# Side-chain changes in a minibinder against glutamyl-tRNA amidotransferase

Target, from the glutamyl-tRNA amidotransferase of a Rhodobiaceae bacterium: MLEDLIKEELVKSMKERDILRVSTLRMINASIKDLEISRRPSNSNQIKDEDIIQILSKMIKQRREAAVTFEKGGRKDLQDKENEEIKIIEEFMPNQLSDEETHEIVNDILNENDFKEMRDMGSAMSILKEKFSGKMNLGLASKIVKEKLEG

Starting binder, 86 residues: SDSKEEFKKVLSVIVSVAKRYADNGDPLDKVRPAFIIPLKILAKKLKDKGKLSKEDEKLLKEMHKKLKSSDSLEDLVEYFKDLVNQ

Predicted complex (target, then binder):
């Protein structure tokens, strides 16, 4: 389902001559294909939407790291390209939680489970990963949990 | 943390960006900042922490030499990919 949507958007983007969007969607399709090859000789239905979301999450993380690097290096043009690719990839992610929503959810999880100390960090992150993987910036969530439990 | 971890992190960024530019058919001149900038930032970070060993300096010099001597983007991508896997 998600794979088909990505392929449809690739065809549409080629017709519109949106060069960056075409390049980005081709990279997504290549990553999906690599995963298909690694899993099987023969089963065409083994790639689930959850697998694709994990691929997209990794691609976003890599681009966020690159964007930070290029910002520090004073290359706004390269930074902007990384951020534009992130926006394209995010179109296929589940509804992303804002930073504010992430703060609220982390606070709710810590309060509901009475997590107050750094030894609770693993349990807190396990719950957040289980419920919100692909929807939440888990790097931000980790920072919030650490700040709350330390302080 | 560990300078090895910092190197692997930076090399992974380089490989990711350089591979994307290569797959797009971008010319090497456009891609060189994707190799150089992260290396300069890493060198400065390690130097500021007092963690830039003689081995690290030698490796950074070798990487810069490779960047200057190579006219092949694919050769550079493979070179940095091999370093990540060490």
């Amino acid at each position: 389902m998600l794979e088909d949507l990505i392929k449809e958007e690739l065809v549409k983007s080629m017709k519109e001559r949106d060069i960056l969007r075409v390049s980005t969607l081709r990279m997504i399709n290549a990553s999906i294909k690599d995963l298909e090859i690694s899993r099987r000789p023969s089963n065409s239905n083994q790639i689930k939407d959850e697998d694709i979301i994990q691929i997209l999450s990794k691609m976003i993380k890599q681009r966020r790291e690159a964007a930070v690097t290029f910002e520090k290096g004073g290359r706004k043009d390269l930074q902007d390209k990384e951020n534009e690719e992130i926006k394209i990839i995010e179109e296929f992610m589940p509804n992303q939680l804002s930073d504010e929503e992430t703060h609220e959810i982390v606070n709710d999880i810590l309060n509901e489970n009475d997590f107050k100390e750094m030894r609770d960090m693993g349990s807190a992150m396990s719950i957040l990963k289980e419920k919100f993987s692909g929807k939440m910036n888990l790097g931000l969530a980790s920072k919030i949990v650490k700040e709350k439990l330390e302080g | 943390s560990d300078s090895k971890e910092e190197f692997k992190k930076v090399l992974s960024v380089i490989v990711s960006v350089a591979k994307r530019y290569a797959d797009n058919g971008d010319p090497l001149d456009k891609v060189r900042p994707a190799f150089i900038i992260p290396l300069k930032i890493l060198a400065k970070k390690l130097k500021d922490k007092g963690k830039l060993s003689k081995e690290d300096e030698k490796l950074l010099k070798e990487m810069h030499k490779k960047l200057k001597s190579s006219d092949s983007l694919e050769d550079l991508v493979e070179y940095f990919k091999d370093l990540v896997n060490q």

The site was largely helical, comprising the target's M27, a stretch from Q62 to G73, the loop residue R75, and a stretch from L78 to E85. All structures and binding outcomes below were computed by a model that predicts structure and rates each variant's interface; none was measured.

On the starting binder's first helix, V13 lay against the target's A66, V17 against F70, and Y21 against L78 and K81. The binder's R20 rested on M27 and the like-charged R63 and formed salt bridges with E82 and E85. Its N24 hydrogen-bonded to the target's S23, and its loop residue D26 paired with K81. From the second helix, P33 met the target's R75 and L78, while I37, P38 and I41 gathered around T69, with I37 also reaching R75. Each round changed binder residues in the current lead, the best design so far, and was judged against it.

## Round 1: I41->K

Modeling suggested that, upon I41->K, the binder lost affinity for the target. Isoleucine had packed against the target's T69, and with lysine the model could not place the binder reliably. In this starting arrangement, a flexible, charged side chain may have been a poor cover for the threonine. The starting design remained the current lead.

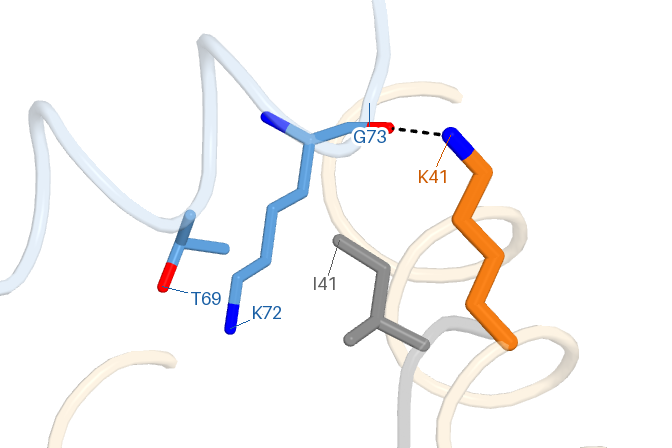
I41->K near the target's T69, K72 and G73, with the old side chain in gray, the new one in orange and target residues in blue. Each close-up shows one of several predicted models, with close polar atoms joined by dashes; the description keeps to bonds found in a majority of the models.

## Round 2: V17->I/K30->E/P38->A

Predicted affinity following V17->I/K30->E/P38->A turned out much higher. Where valine had touched only the target's F70, the larger I17 spanned A66, T69 and F70. K30 had lacked a steady partner, whereas E30 formed a salt bridge and a backbone hydrogen bond with the target's R75 and lay against L78. A38 only grazed T69, on which the proline had rested.

The surrounding contacts shifted too. The binder's Y21 and V31 met F70 and its V13 met E65, while Y21 and D26 let go of K81 and N24 lost S23. Fuller hydrophobic packing, removal of a positive charge near R75 and removal of a helical proline could each have helped, but their effects were not separated. All three were carried forward.

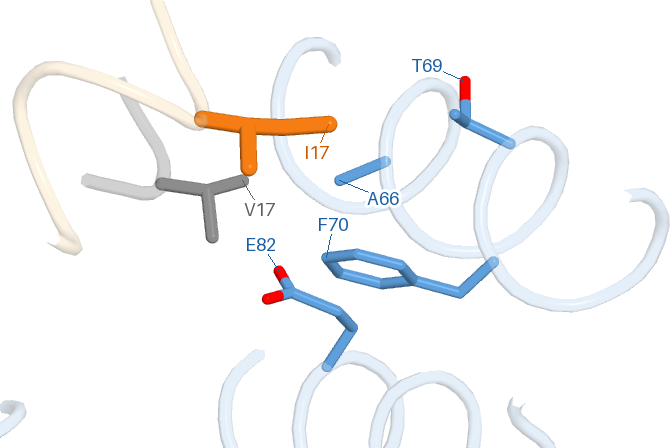
V17->I with the target's A66, T69, F70 and E82.

## Round 3: S16->G/I37->L

S16->G/I37->L appeared highly detrimental to predicted binding. Glycine gave up the serine's faint contact with the target's Q62. L37 kept the isoleucine's contact with G73 and added K72, but the binder's E30 lost its salt bridge to R75. Glycine may have loosened the first helix, or leucine's different branching may have shifted the second. The current lead was kept.

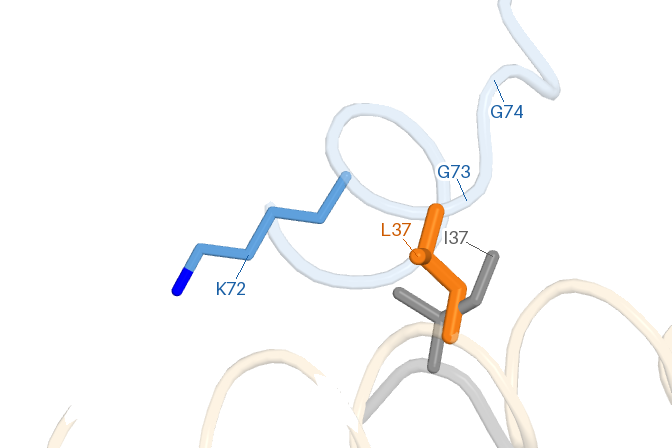
I37->L beside the target's K72, G73 and G74.

## Round 4: R20->K/Y21->T

Owing to R20->K/Y21->T, the modeled complex weakened greatly, and no dependable binding arrangement emerged. Lysine kept the charge but lacked the broad guanidinium group with which R20 had engaged the target's E82 and E85. Threonine removed the ring that had leaned on F70. Either loss could have been responsible, and neither change was retained.

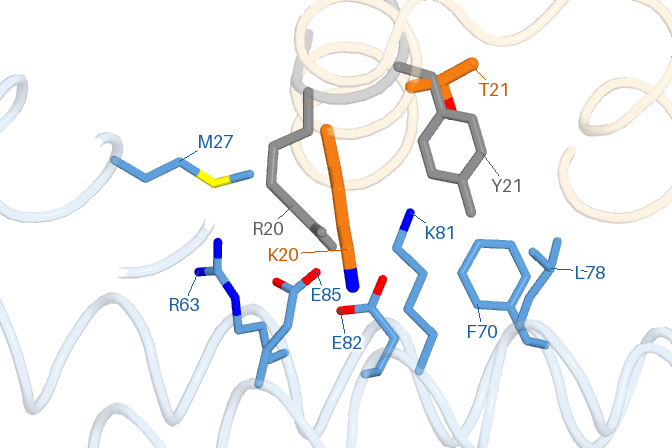
R20->K/Y21->T laid onto the earlier design's pose, near the target's M27, R63, F70, E82 and E85.

## Round 5: E30->Q/I41->K

Modeling suggested that, upon E30->Q/I41->K, the binder gained affinity. Q30 lost the salt bridge with the target's R75 but preserved the backbone hydrogen bond and the contact with L78, so a negative charge was evidently dispensable there. K41 lay against the target's K72, as I41 had in the current lead, and the binder's Y21 gained a hydrogen bond to E82.

Lysine at 41 had been unfavorable in round 1, when this position faced T69. Its new setting beside K72 may have let it pack through its aliphatic stem while leaving the charge in solvent. Whether it helped or was merely tolerated remained unresolved. This variant became the current lead.

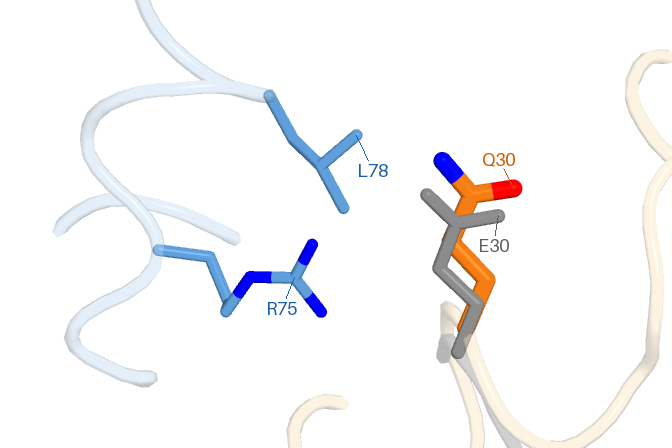
E30->Q beside the target's R75 and L78.

## Round 6: V13->T

Computed affinity following V13->T turned out lower. Both residues packed against the target's E65, so the contacts did not explain the loss. Threonine resembles valine in shape but replaces a methyl with a hydroxyl, suggesting that this position preferred a nonpolar surface. Valine was retained.

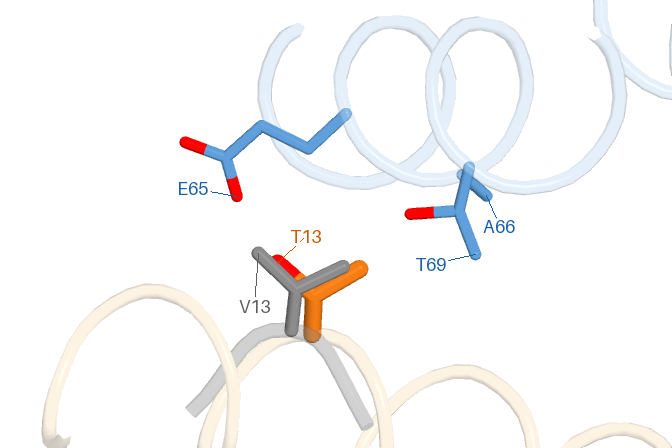
V13->T near the target's E65, A66 and T69.

## Round 7: Y21->I/I37->L

Y21->I/I37->L appeared very harmful to predicted binding, leaving the binder's placement uncertain. Isoleucine at 21 could offer neither tyrosine's aromatic contact with the target's F70 nor its hydrogen bond to E82. Leucine again reshaped the side chain that had rested on G73, so the loss could not be assigned to one position. Both changes were discarded.

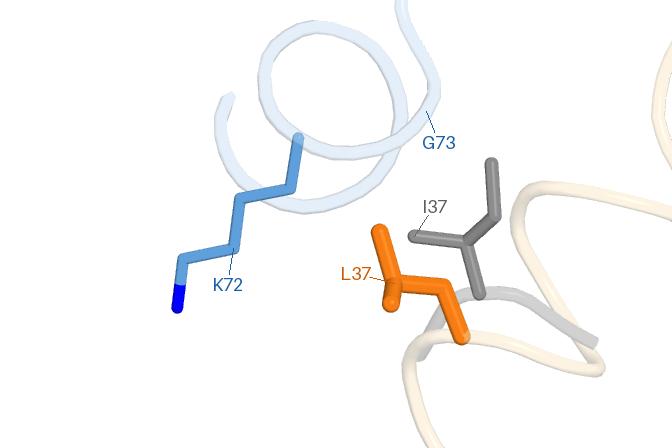
I37->L next to the target's K72 and G73.

## Round 8: S16->E/I17->L

Owing to S16->E/I17->L, the predicted complex weakened sharply and had no well-defined geometry. Leucine has isoleucine's volume but may have fitted less closely among the target's A66, T69 and F70. Glutamate, replacing a serine that just brushed Q62, may also have been repelled by the target's nearby E65. The current lead stood.

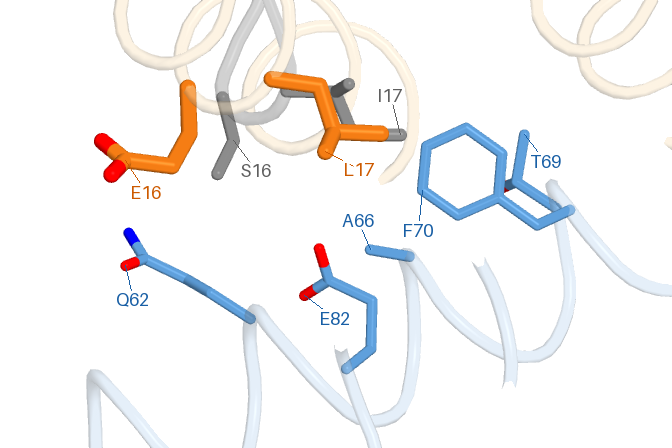
S16->E/I17->L near the target's Q62, A66, T69 and F70.

## Round 9: K9->Q

Modeling suggested that, upon K9->Q, the binder retained about the same affinity. Neither side chain at this first-helix position made a lasting contact with the target, which probably explained why the charge mattered little. The change was not adopted.

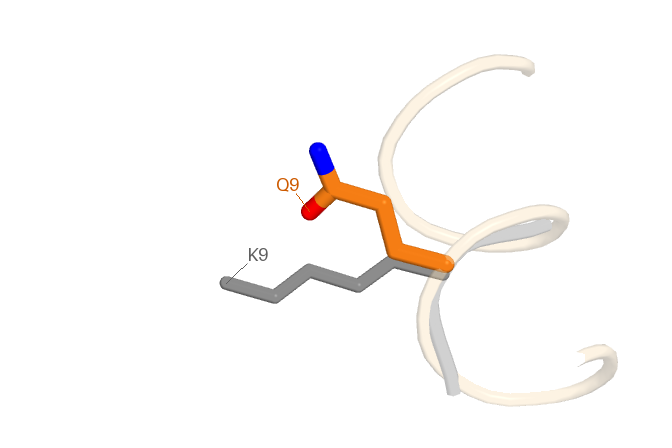
K9->Q, with no target residue close enough to be drawn.

## Round 10: R20->M

Predicted affinity following R20->M turned out far lower, and the model found no convincing way to dock the binder. Arginine had packed against the target's M27 and R63 while pairing with E82. Methionine offered a long nonpolar chain but no salt bridge. This single change showed that position 20 mattered in its own right, probably through arginine's charged tip. R20 stayed.

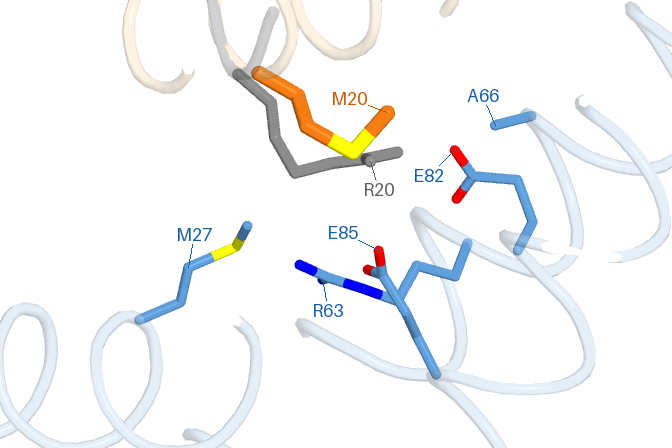
R20->M laid onto the earlier design's pose, among the target's M27, R63, E82 and E85.

## Round 11: S16->R/R20->W/N24->K

S16->R/R20->W/N24->K appeared strongly detrimental to modeled binding, with no reliable interface remaining. Tryptophan put a rigid, neutral ring where arginine had paired with the target's E82. The positive charges added at 16 and 24, which had only skimmed Q62 and M27 respectively, did not compensate and may have added crowding. None was carried forward.

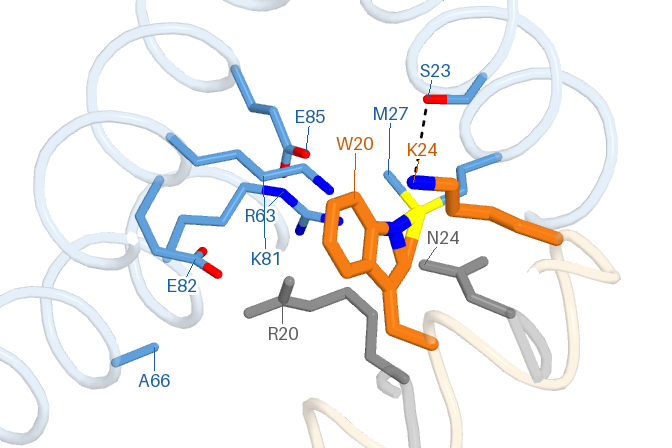
R20->W/N24->K near the target's S23, M27, R63, E82 and E85.

## Round 12: R20->V

Owing to R20->V, the computed complex weakened severely, and the binder could not be positioned with confidence. Valine had no charge for the target's E82 and was probably too short to cover M27 and R63. As with methionine, a nonpolar residue did not substitute for arginine, and the current lead was unchanged.

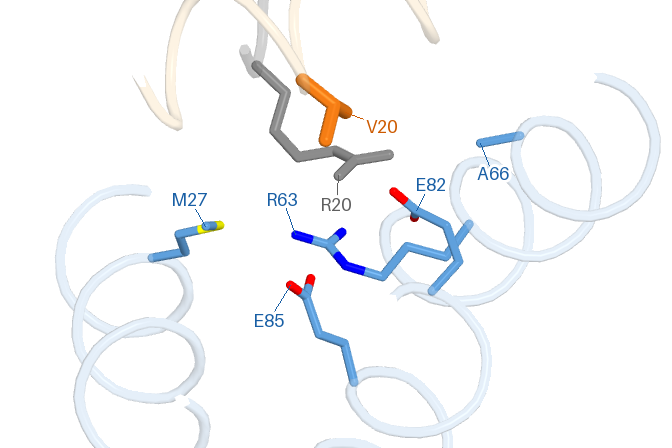
R20->V laid onto the earlier design's pose, near the target's M27, R63, E82 and E85.

## Round 13: V13->H/Y21->P/K41->E

Modeling suggested that, upon V13->H/Y21->P/K41->E, the binder lost a great deal of affinity, and its placement became unresolved. Proline removed tyrosine's contacts with the target's F70 and E82 and may have distorted the first helix. Histidine brought a polar ring to the position facing E65. Glutamate might have attracted the target's K72, but any such benefit was not visible in this combination, which was dropped.

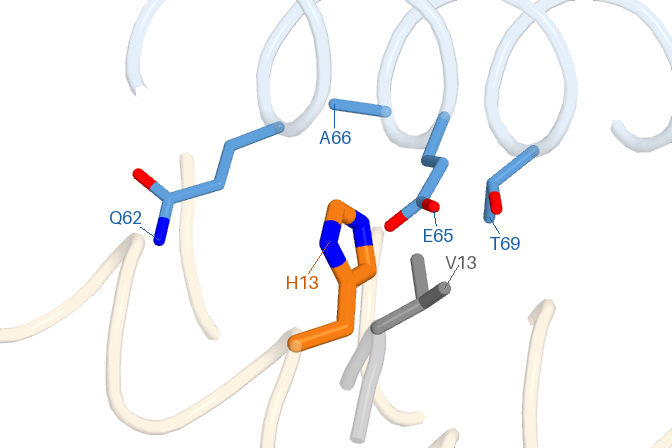
V13->H near the target's Q62, E65, A66 and T69.

## Round 14: R20->L/N24->D/I37->L

Modeled affinity following R20->L/N24->D/I37->L turned out much lower, without a trustworthy bound structure. Leucine at 20 could not pair with the target's E82, which seemed explanation enough given rounds 10 and 12. The effects of an acid at 24, near M27, and of leucine at 37, over G73, could not be distinguished. The current lead was retained.

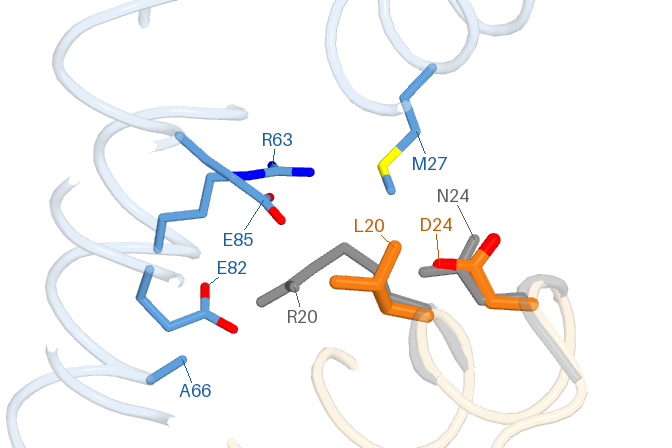
R20->L/N24->D laid onto the earlier design's pose, near the target's M27, R63, E82 and E85.

## Round 15: R20->E/Y21->F/K41->V

R20->E/Y21->F/K41->V appeared highly unfavorable for predicted binding, and no clear binding mode was found. Glutamate at 20 would face the target's E82 and E85, a repulsion that probably outweighed any attraction to R63. Phenylalanine kept a ring for F70 but lacked the hydroxyl for E82, and valine shortened the side chain beside K72. All three were set aside.

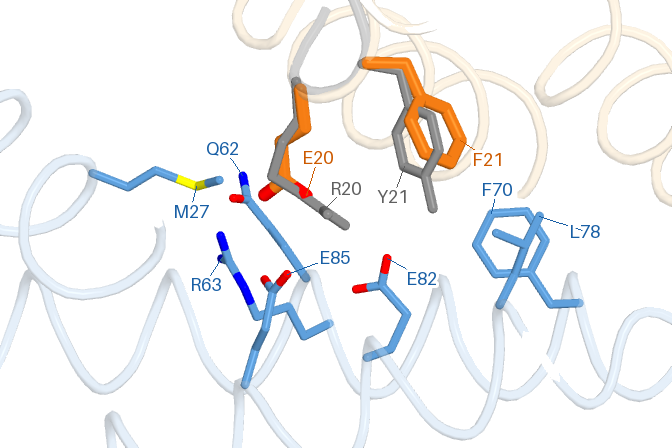
R20->E/Y21->F laid onto the earlier design's pose, near the target's R63, F70, E82 and E85.

## Round 16: Y21->V/Q30->R/A34->L

Owing to Y21->V/Q30->R/A34->L, the predicted complex weakened greatly and lost its defined orientation. Two changes bordered the target's F70: valine removed an aromatic neighbor, along with its hydrogen bond to E82, while leucine added bulk where alanine already made contact. Arginine at 30 also restored a positive charge near the target's R75. Any of these could have contributed, and none was kept.

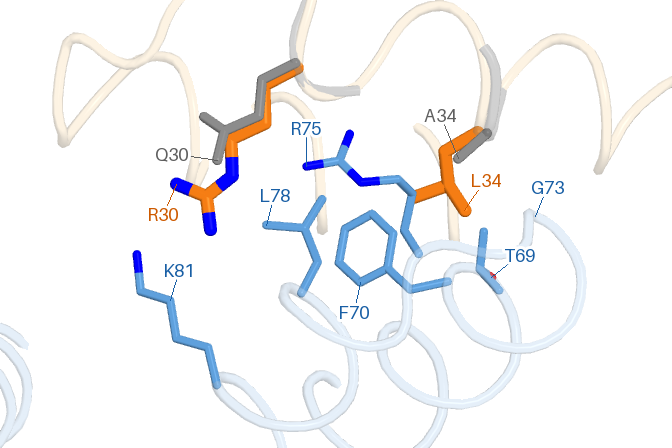
Q30->R/A34->L laid onto the earlier design's pose, near the target's F70, R75 and L78.

## Round 17: I17->G

Modeling suggested that, upon I17->G, the binder lost much of its affinity, and it could no longer be docked with any certainty. Glycine removed the entire side chain that had covered the target's A66, T69 and F70, presumably leaving a cavity and a more flexible helix. Isoleucine was retained.

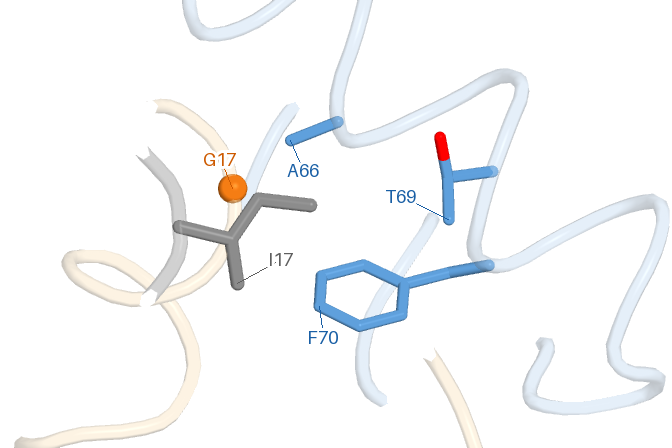
I17->G laid onto the earlier design's pose, opposite the target's A66, T69 and F70.

## Round 18: S16->N

Predicted affinity following S16->N turned out higher. Serine had only brushed the target's Q62, whereas asparagine packed against it. A slightly longer, neutral polar side chain apparently closed the gap at this edge of the interface. The variant became the current lead.

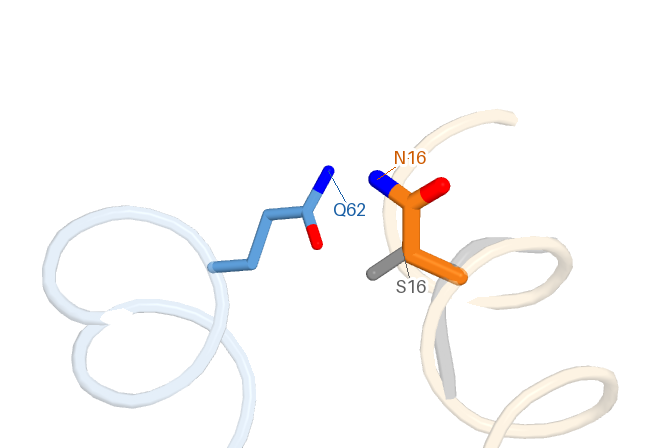
S16->N beside the target's Q62.

## The resulting design

The best design was that of round 18, which differed from the start by S16->N/V17->I/K30->Q/P38->A/I41->K. It was predicted to bind far better than the starting binder, through a confidently modeled interface.

Final sequence: SDSKEEFKKVLSVIVNIAKRYADNGDPLDQVRPAFIIALKKLAKKLKDKGKLSKEDEKLLKEMHKKLKSSDSLEDLVEYFKDLVNQ

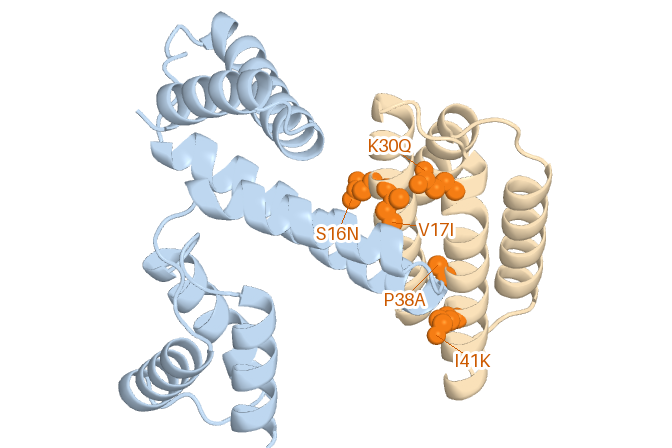
The whole final complex, with the target in pale blue, the binder in pale orange and side chains that differ from the start as orange spheres.

## What the predictions favor at this site

The predictions favored a nonpolar core around the target's F70, with polar contacts beside it. Single changes pointed most clearly to binder positions 17 and 20. Position 17 called for a substantial hydrophobic side chain, with isoleucine covering A66, T69 and F70. Position 20 called for arginine, which lay against M27 and R63 and, in the final design, paired with both E82 and E85. Every variant lacking it fared far worse in the model. Single changes also favored valine over threonine at 13, facing E65, and asparagine over serine at 16, facing Q62.

Other preferences rested on combined changes and were less certain. Tyrosine at 21 served both F70 and E82, while the binder's V31 and small A34 completed the packing around F70. The best design also had neutral glutamine at 30 beside R75 and L78, isoleucine at 37 over G73, and alanine at 38. Lysine at 41 was accommodated when it faced K72, but not in the starting design, where that position faced T69.

The predictions argued against replacing R20 or stripping the side chain from 17. More tentatively, they disfavored losing Y21, exchanging isoleucine for leucine at 17 or 37, placing a positive charge at 30, and adding bulk at 34.